The target was the sulfurtransferase complex subunit TusB from Acinetobacter.

Target sequence: MLISTLFLIQSDYSSASTKLVQLQPLLQCSDSVVLMGDAVLHAQHDALQHVERLYVLDTDAALLTPQLPTHIQVISYAQFADICLAHTRCMSIK

Starting nanobody, numbered sequentially along the chain: QVQLVESGGGLVQVGGSLRLSCVVSGSISGINSLGWYRQAPGKRREMVADIFKFGVTTYAGSVKGRFTISRDNAKKTSYLQMNNVKPEDTGVYYCRLEDDEEYWGQGTQVTVSS

Predicted starting complex, target first:
């Protein structure tokens, strides 16, 4: 049975880097990452380079520069809800 | 046995259009997502577009507004409509299906000529 995890990175800016490094070896191809709040400022973090499904909410995207990495997707809350339902589980990383 | 077969690739001029198809065959219990990924020589495979179980679509920033993913559940087929293509869209395009397992097609080559 495929286990697909949607990881919600809700850590503050100062702790998010450490959390991303700790998460990196646990990520699988079927997993996805959502950067939330101040964590979006880590969008270019090396630990995220292999994440194929990397999301930022449209309400948080205003905090970023106009040009995002090509693999980052900006999503609405409605899209976020449906994406959560498409994964086996969601895990908050604070 | 589940198989994914891509088709529709080929040579296309910059600014032109191309439509890719992915036909799913075999016994599947459901579809959590269908997606398109691409890989250029010497580069990492990247996500292009996903369509999820309830019809929500997501796109990589580099293709948003130019590409459209859709599906026909009766035909078990996913489509990627590629418009206003650019040289950086060149690569092998792979179809991906997730249900209780993950499946990949063998890929179809898209080459954008200037």
């Amino acid at each position: 049975m495929l286990i697909s995890t949607l990881f919600l990175i809700q850590s503050d800016y100062s702790s998010a880097s450490t959390k991303l490094v700790q998460l990196q070896p646990l990520l699988q191809c079927s997993d996805s990452v959502v950067l939330m709040g101040d964590a979006v400022l880590h969008a270019q973090h090396d630990a995220l380079q292999h994440v194929e499904r990397l999301y930022v909410l449209d309400t948080d995207a205003a905090l970023l520069t106009p040009q995002l990495p090509t693999h980052i997707q900006v999503i609405s809350y409605a899209q976020f809800a449906d994406i959560c339902l498409a994964h086996t589980r969601c895990m908050s990383i604070k | 046995q589940v198989q994914l077969v891509e088709s529709g690739g080929g040579l296309v001029q910059v600014g032109g259009s191309l439509r890719l198809s992915c036909v799913v065959s075999g016994s599947i219990s459901g579809i959590n997502s269908l997606g398109w990924y691409r890989q250029a020589p010497g580069k990492r495979r990247e996500m292009v577009a996903d369509i999820f179980k309830f019809g929500v679509t997501t796109y990589a920033g580099s293709v948003k507004g130019r590409f459209t993913i859709s599906r026909d559940n009766a035909k078990k087929t996913s489509y990627l409509q590629m418009n206003n293509v650019k040289p950086e869209d060149t690569g092998v395009y792979y179809c991906r299906l997730e249900d209780d397992e993950e499946y990949w097609g063998q890929g179809t080559q898209v080459t954008v000529s200037s």

The structures and binding effects described here are model predictions, and experiments might show something different.

## Mutant 1: F52D

In the nanobody's CDR2, F52 lay against I83 and A86 on a target helix. Relative to the starting design, F52D was predicted to weaken the interaction. The mutant could not be placed on the target with confidence. A carboxylate is a poor partner for nonpolar side chains, which probably explains the loss.

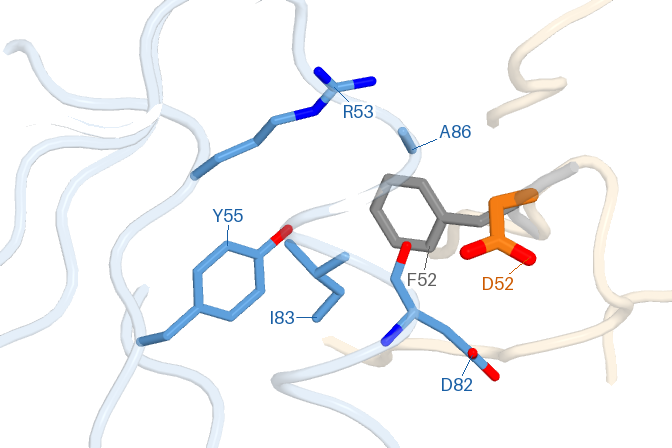
F52D, overlaid on the earlier pose near target R53, Y55, D82, I83 and A86, with the old side chain gray, the new one orange and target residues blue. Throughout, dashed lines are the polar contacts of just the one model drawn; the discussion ignores those that don't recur across predictions.

## Mutant 2: D100N

D100 in CDR3 formed a backbone-to-backbone hydrogen bond with target L2. When binding was modelled for D100N, the result was parity with the starting design, which remained the current lead. N100 kept the bond, and nanobody K53 gained contact with target A86. A main-chain bond does not require a charged side chain, so the charge was probably dispensable.

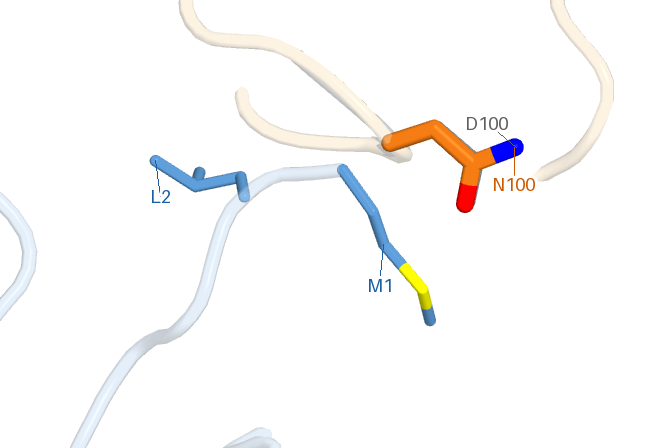
D100N beside target M1 and L2.

## Mutant 3: F54W

F54 in CDR2 rested on L85 of the target helix. With F54W, predicted binding was comparable to that of the current lead, and the mutation was not kept. Tryptophan met the same leucine, so its larger ring apparently fitted but found nothing more to grip.

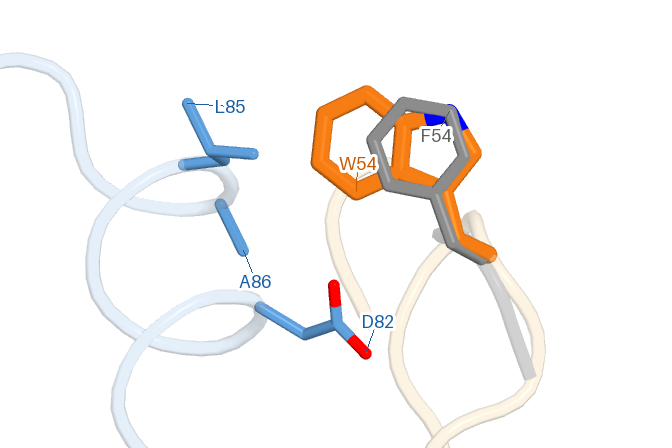
F54W with target D82, L85 and A86.

## Mutant 4: F54V+E102G

This mutant changed F54, the partner of target L85, and CDR3 residue E102, which only grazed target L2 and C29. The verdict on F54V+E102G was poorer predicted binding than the current lead. No reliable pose emerged. Valine may have been too short to cover the leucine, but the effect of glycine could not be separated.

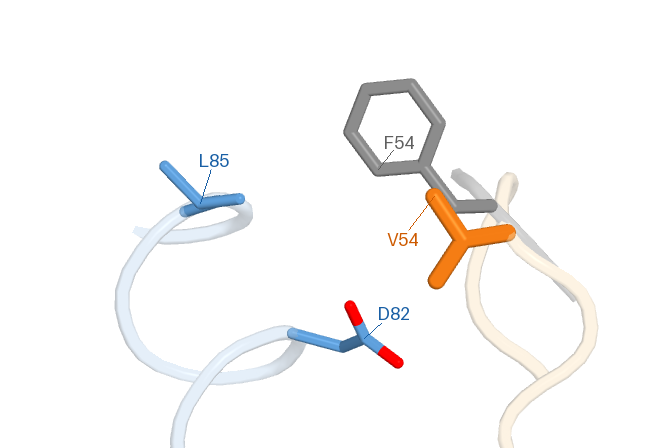
F54V near target D82 and L85.

## Mutant 5: D99G

D99 in CDR3 made only marginal contact with target L2. Relative to the current lead, D99G strengthened the predicted interaction, and it became the new lead. G99 was just as peripheral, and nanobody S62 lost contact with target T70, so the contacts did not explain the gain. Glycine may have eased the loop's conformation or reduced repulsion within an acidic stretch.

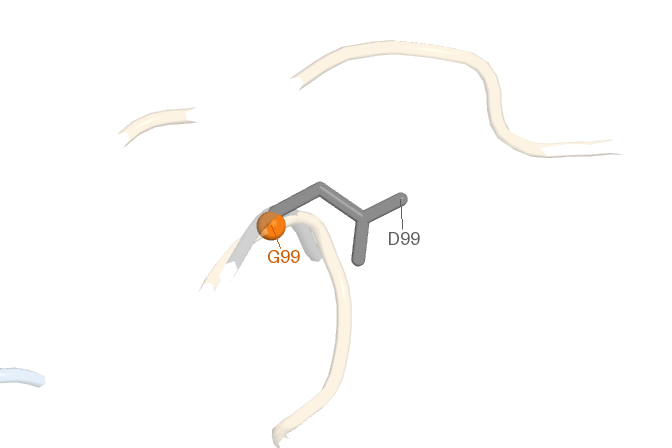
D99G, with no target residue close enough to be drawn.

## Mutant 6: V56I+T57S

In CDR2, V56 sat against target Q79 and D82, while the backbone of T57 hydrogen-bonded to Q79. Modelled binding for V56I+T57S showed a loss relative to the current lead. Both new residues kept the old contacts, leaving no evident cause and no way to assign it to either mutation.

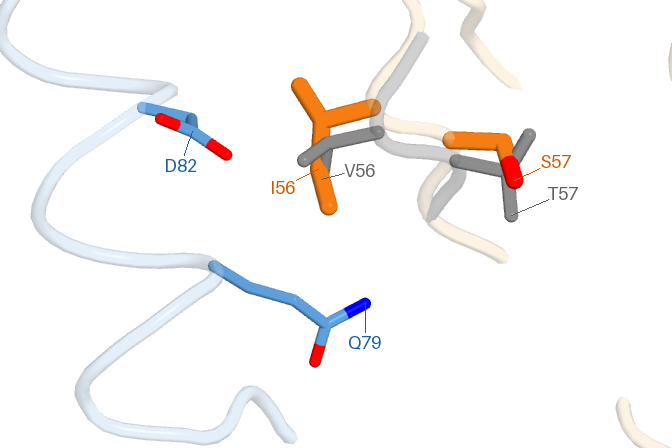
V56I+T57S with target Q79 and D82.

## Mutant 7: R96N

R96 in CDR3 hydrogen-bonded to the backbone of target C29, but also lay near the like charge of target R53. Once R96N was made, binding was expected to be poorer than in the current lead. N96 lost the bond and only brushed R53, while nanobody S62 regained target T70. Arginine's reach to the target loop was apparently worth more than relief from repulsion.

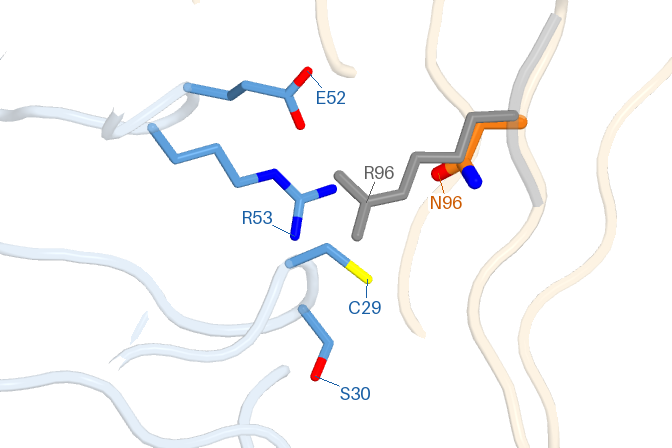
R96N with target C29, S30, E52 and R53.

## Mutant 8: K53F

In the current lead, CDR2 residue K53 donated a hydrogen bond to the backbone of target L85. The K53F mutant was predicted to bind far worse, and its placement was uncertain. Phenylalanine cannot donate that bond, and its rigid ring may also have fitted badly where a flexible lysine had been.

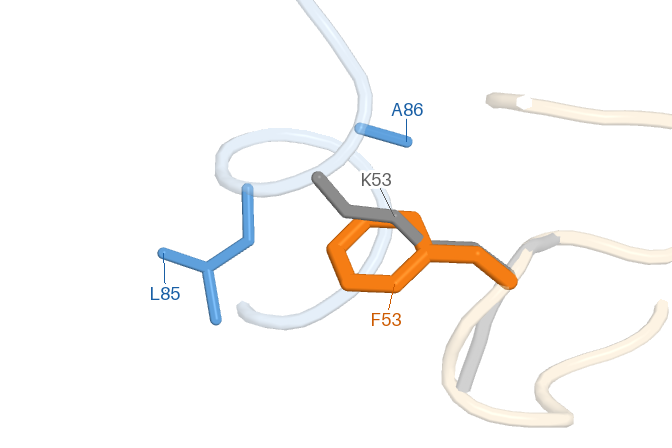
K53F, overlaid on the earlier pose near target L85 and A86.

## Mutant 9: D50S+R96G

D50 in CDR2, originally salt-bridged to target R53, only skirted R53 and Y55 in the current lead. Nanobody R96 still bonded to the target C29 backbone. Relative to that lead, D50S+R96G made the predicted interaction far weaker. No dependable pose was found. Losing both an acid near target R53 and the arginine's hydrogen bond was a plausible cause, though their shares were unknown.

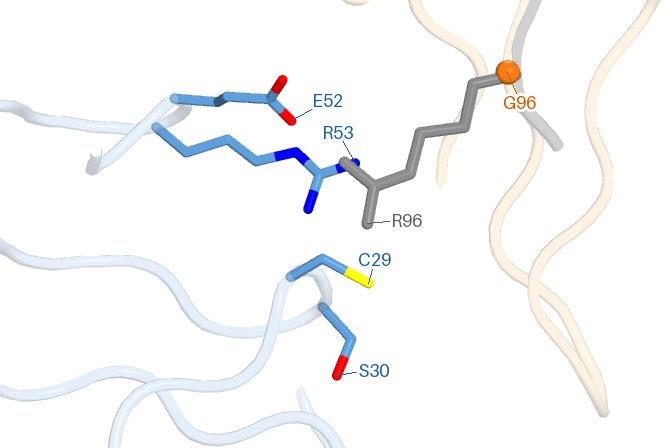
R96G near target C29, S30, E52 and R53.

## Mutant 10: V56L

Nanobody V56, the neighbor of target Q79 and D82, was here changed alone. Computed binding for V56L was on a par with the current lead, which stayed in place. Leucine contacted target I75, Q79 and I83 but left D82. Nanobody F52 gained target R53, and M47 moved from target Q73 to E52, which lost its contacts with nanobody Y37 and R45. These exchanges seemed to cancel out.

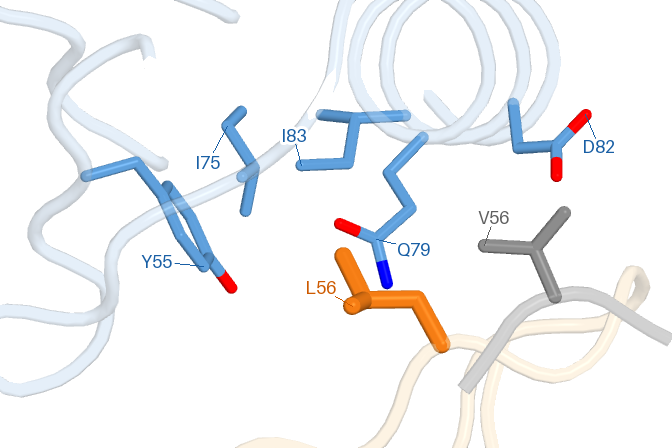
V56L with target Y55, I75, Q79, D82 and I83.

## Mutant 11: F52G

Nanobody F52 still covered target I83 and A86. With F52G, predicted binding was far poorer than in the current lead. The model gave no trustworthy pose. Glycine introduces no charge, so this result and F52D together suggested that the ring's nonpolar bulk was itself needed.

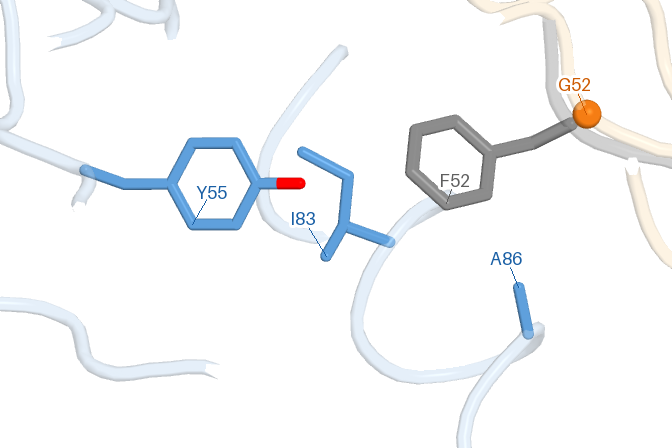
F52G, overlaid on the earlier pose near target Y55, I83 and A86.

## Mutant 12: N32I+E101W

N32 in CDR1 lightly touched target A86, and E101 in CDR3 lightly touched target L2. The N32I+E101W mutant was predicted to bind far worse than the current lead. It had no well-defined pose, and such slight original contacts did not explain the loss. Either hydrophobic replacement might have disturbed its loop.

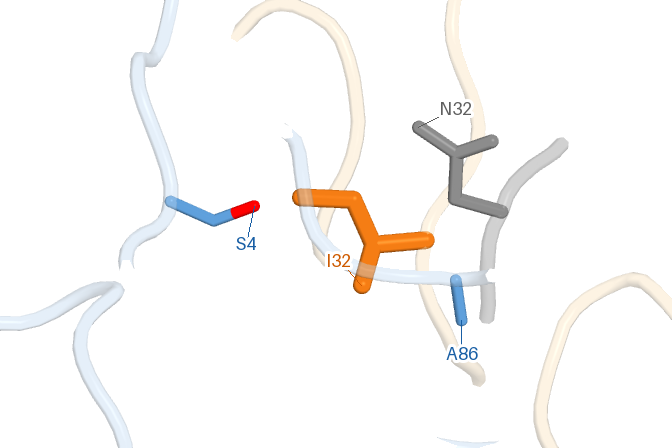
N32I near target S4 and A86.

## Mutant 13: V56T

Nanobody V56 offered only nonpolar contact to the polar target residues Q79 and D82. Relative to the current lead, V56T made the predicted interaction far stronger, and it was carried forward alongside D99G.

T56 retained both neighbors, added target I83, and hydrogen-bonded to D82 through its side chain and backbone. Threonine has nearly the shape of valine but carries a hydroxyl, which probably satisfied the carboxylate without sacrificing fit. In the framework, Y37 moved to target C29, M47 moved from target Q73 to E52, and R45 lost its salt bridge to E52. Much of that shift had also occurred with V56L, making the bonds to D82 the likelier source of the gain.

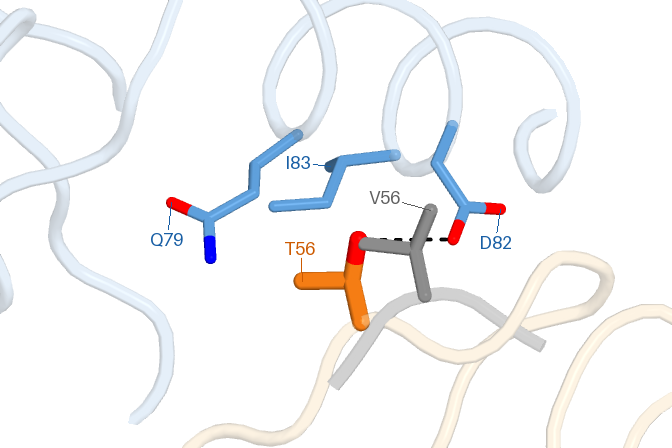
V56T with target Q79, D82 and I83.

## Mutant 14: F54K+R96Y

Nanobody F54 now contacted target D82 and L85, with a backbone hydrogen bond to D82. Nanobody R96 bonded to target S30 and remained near target R53. Modelled binding for F54K+R96Y showed a large loss relative to the current lead.

K54 kept D82 but lost L85, and Y96 bonded to R53 instead of S30. Nanobody F52 also lost target R53, and D100 lost its backbone bond to target L2. Both ends of the interface appeared to suffer, so neither mutation could be singled out.

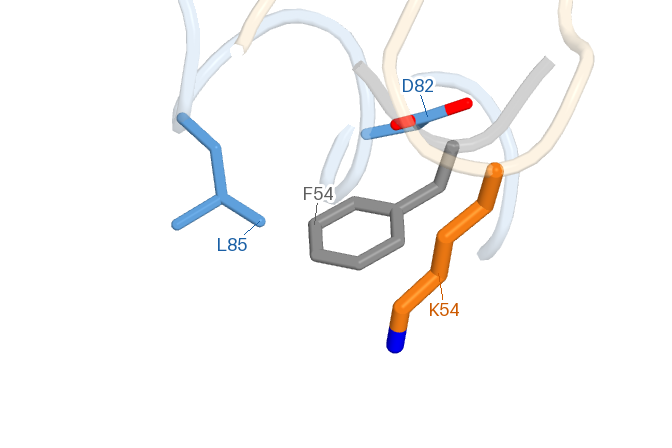
F54K with target D82 and L85.

## Mutant 15: G55N

The backbone of G55 in CDR2 hydrogen-bonded to target D82. With G55N, binding was expected to be poorer than in the current lead. N55 made no stable target contact, and nanobody D50 lost its salt bridge to target R53. The framework also shifted, with Y37 and R45 returning to target E52, M47 losing its bond there, and R44 reaching the target Q49 backbone. Glycine probably allowed a turn geometry that presented the CDR2 backbone to D82.

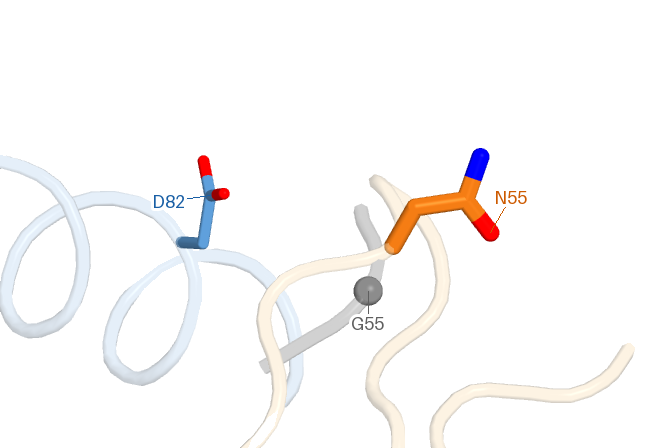
G55N beside target D82.

## Mutant 16: S33V+Y59L

S33 in CDR1 had only slight contact with target R53 in the current lead, and the backbone of Y59 in CDR2 hydrogen-bonded to target Q73. The S33V+Y59L mutant was predicted to bind better and became the new lead.

V33 grazed target R53 and A86, while L59 preserved the backbone bond. Nanobody T58 gained a hydrogen bond to target Y55, and framework K64 contacted target T70 and bonded to Q73. The benefit may therefore have come indirectly, through better seating of neighboring residues, and could not be credited to either mutation alone.

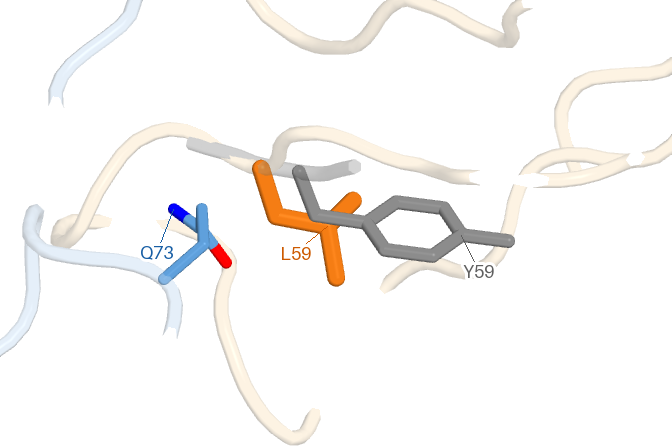
Y59L beside target Q73.

## What the predictions favor

The best design combined S33V+V56T+Y59L+D99G. It had a confidently modelled interface and was predicted to bind far better than the starting nanobody.

Final sequence: QVQLVESGGGLVQVGGSLRLSCVVSGSISGINVLGWYRQAPGKRREMVADIFKFGTTTLAGSVKGRFTISRDNAKKTSYLQMNNVKPEDTGVYYCRLEGDEEYWGQGTQVTVSS

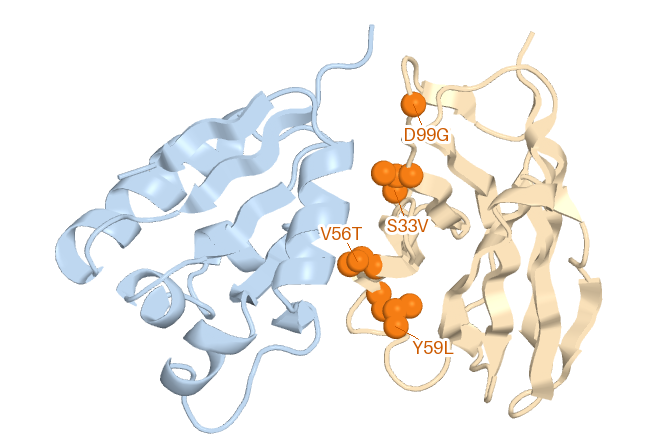
The final complex, with the target pale blue, the nanobody pale orange and side chains that differ from the start as orange spheres.

The predictions favored a CDR2 matched to both the polar and nonpolar parts of the target helix. Target I83 and A86 called for a bulky nonpolar side chain at nanobody position 52, and target L85 suited phenylalanine or tryptophan at 54. Target D82 was best served by threonine at 56, supported by the backbones of F54 and G55.

Beyond the helix, nanobody D50 and E98 paired with target R53, T58 bonded to target Y55, and R96 reached the target's C29 and S30 loop. Nanobody positions 59 and 100 bonded through their backbones to target Q73 and L2 and accepted the substitutions tried, while glycine was preferred to aspartate at 99.

The predictions argued against removing the nanobody's ring at 52, replacing lysine with phenylalanine at 53, giving up glycine at 55, or shortening the arginine at 96. Extra nonpolar bulk at 54 or 56 brought no predicted benefit, and the largest gain came from a well-placed hydroxyl beside target D82.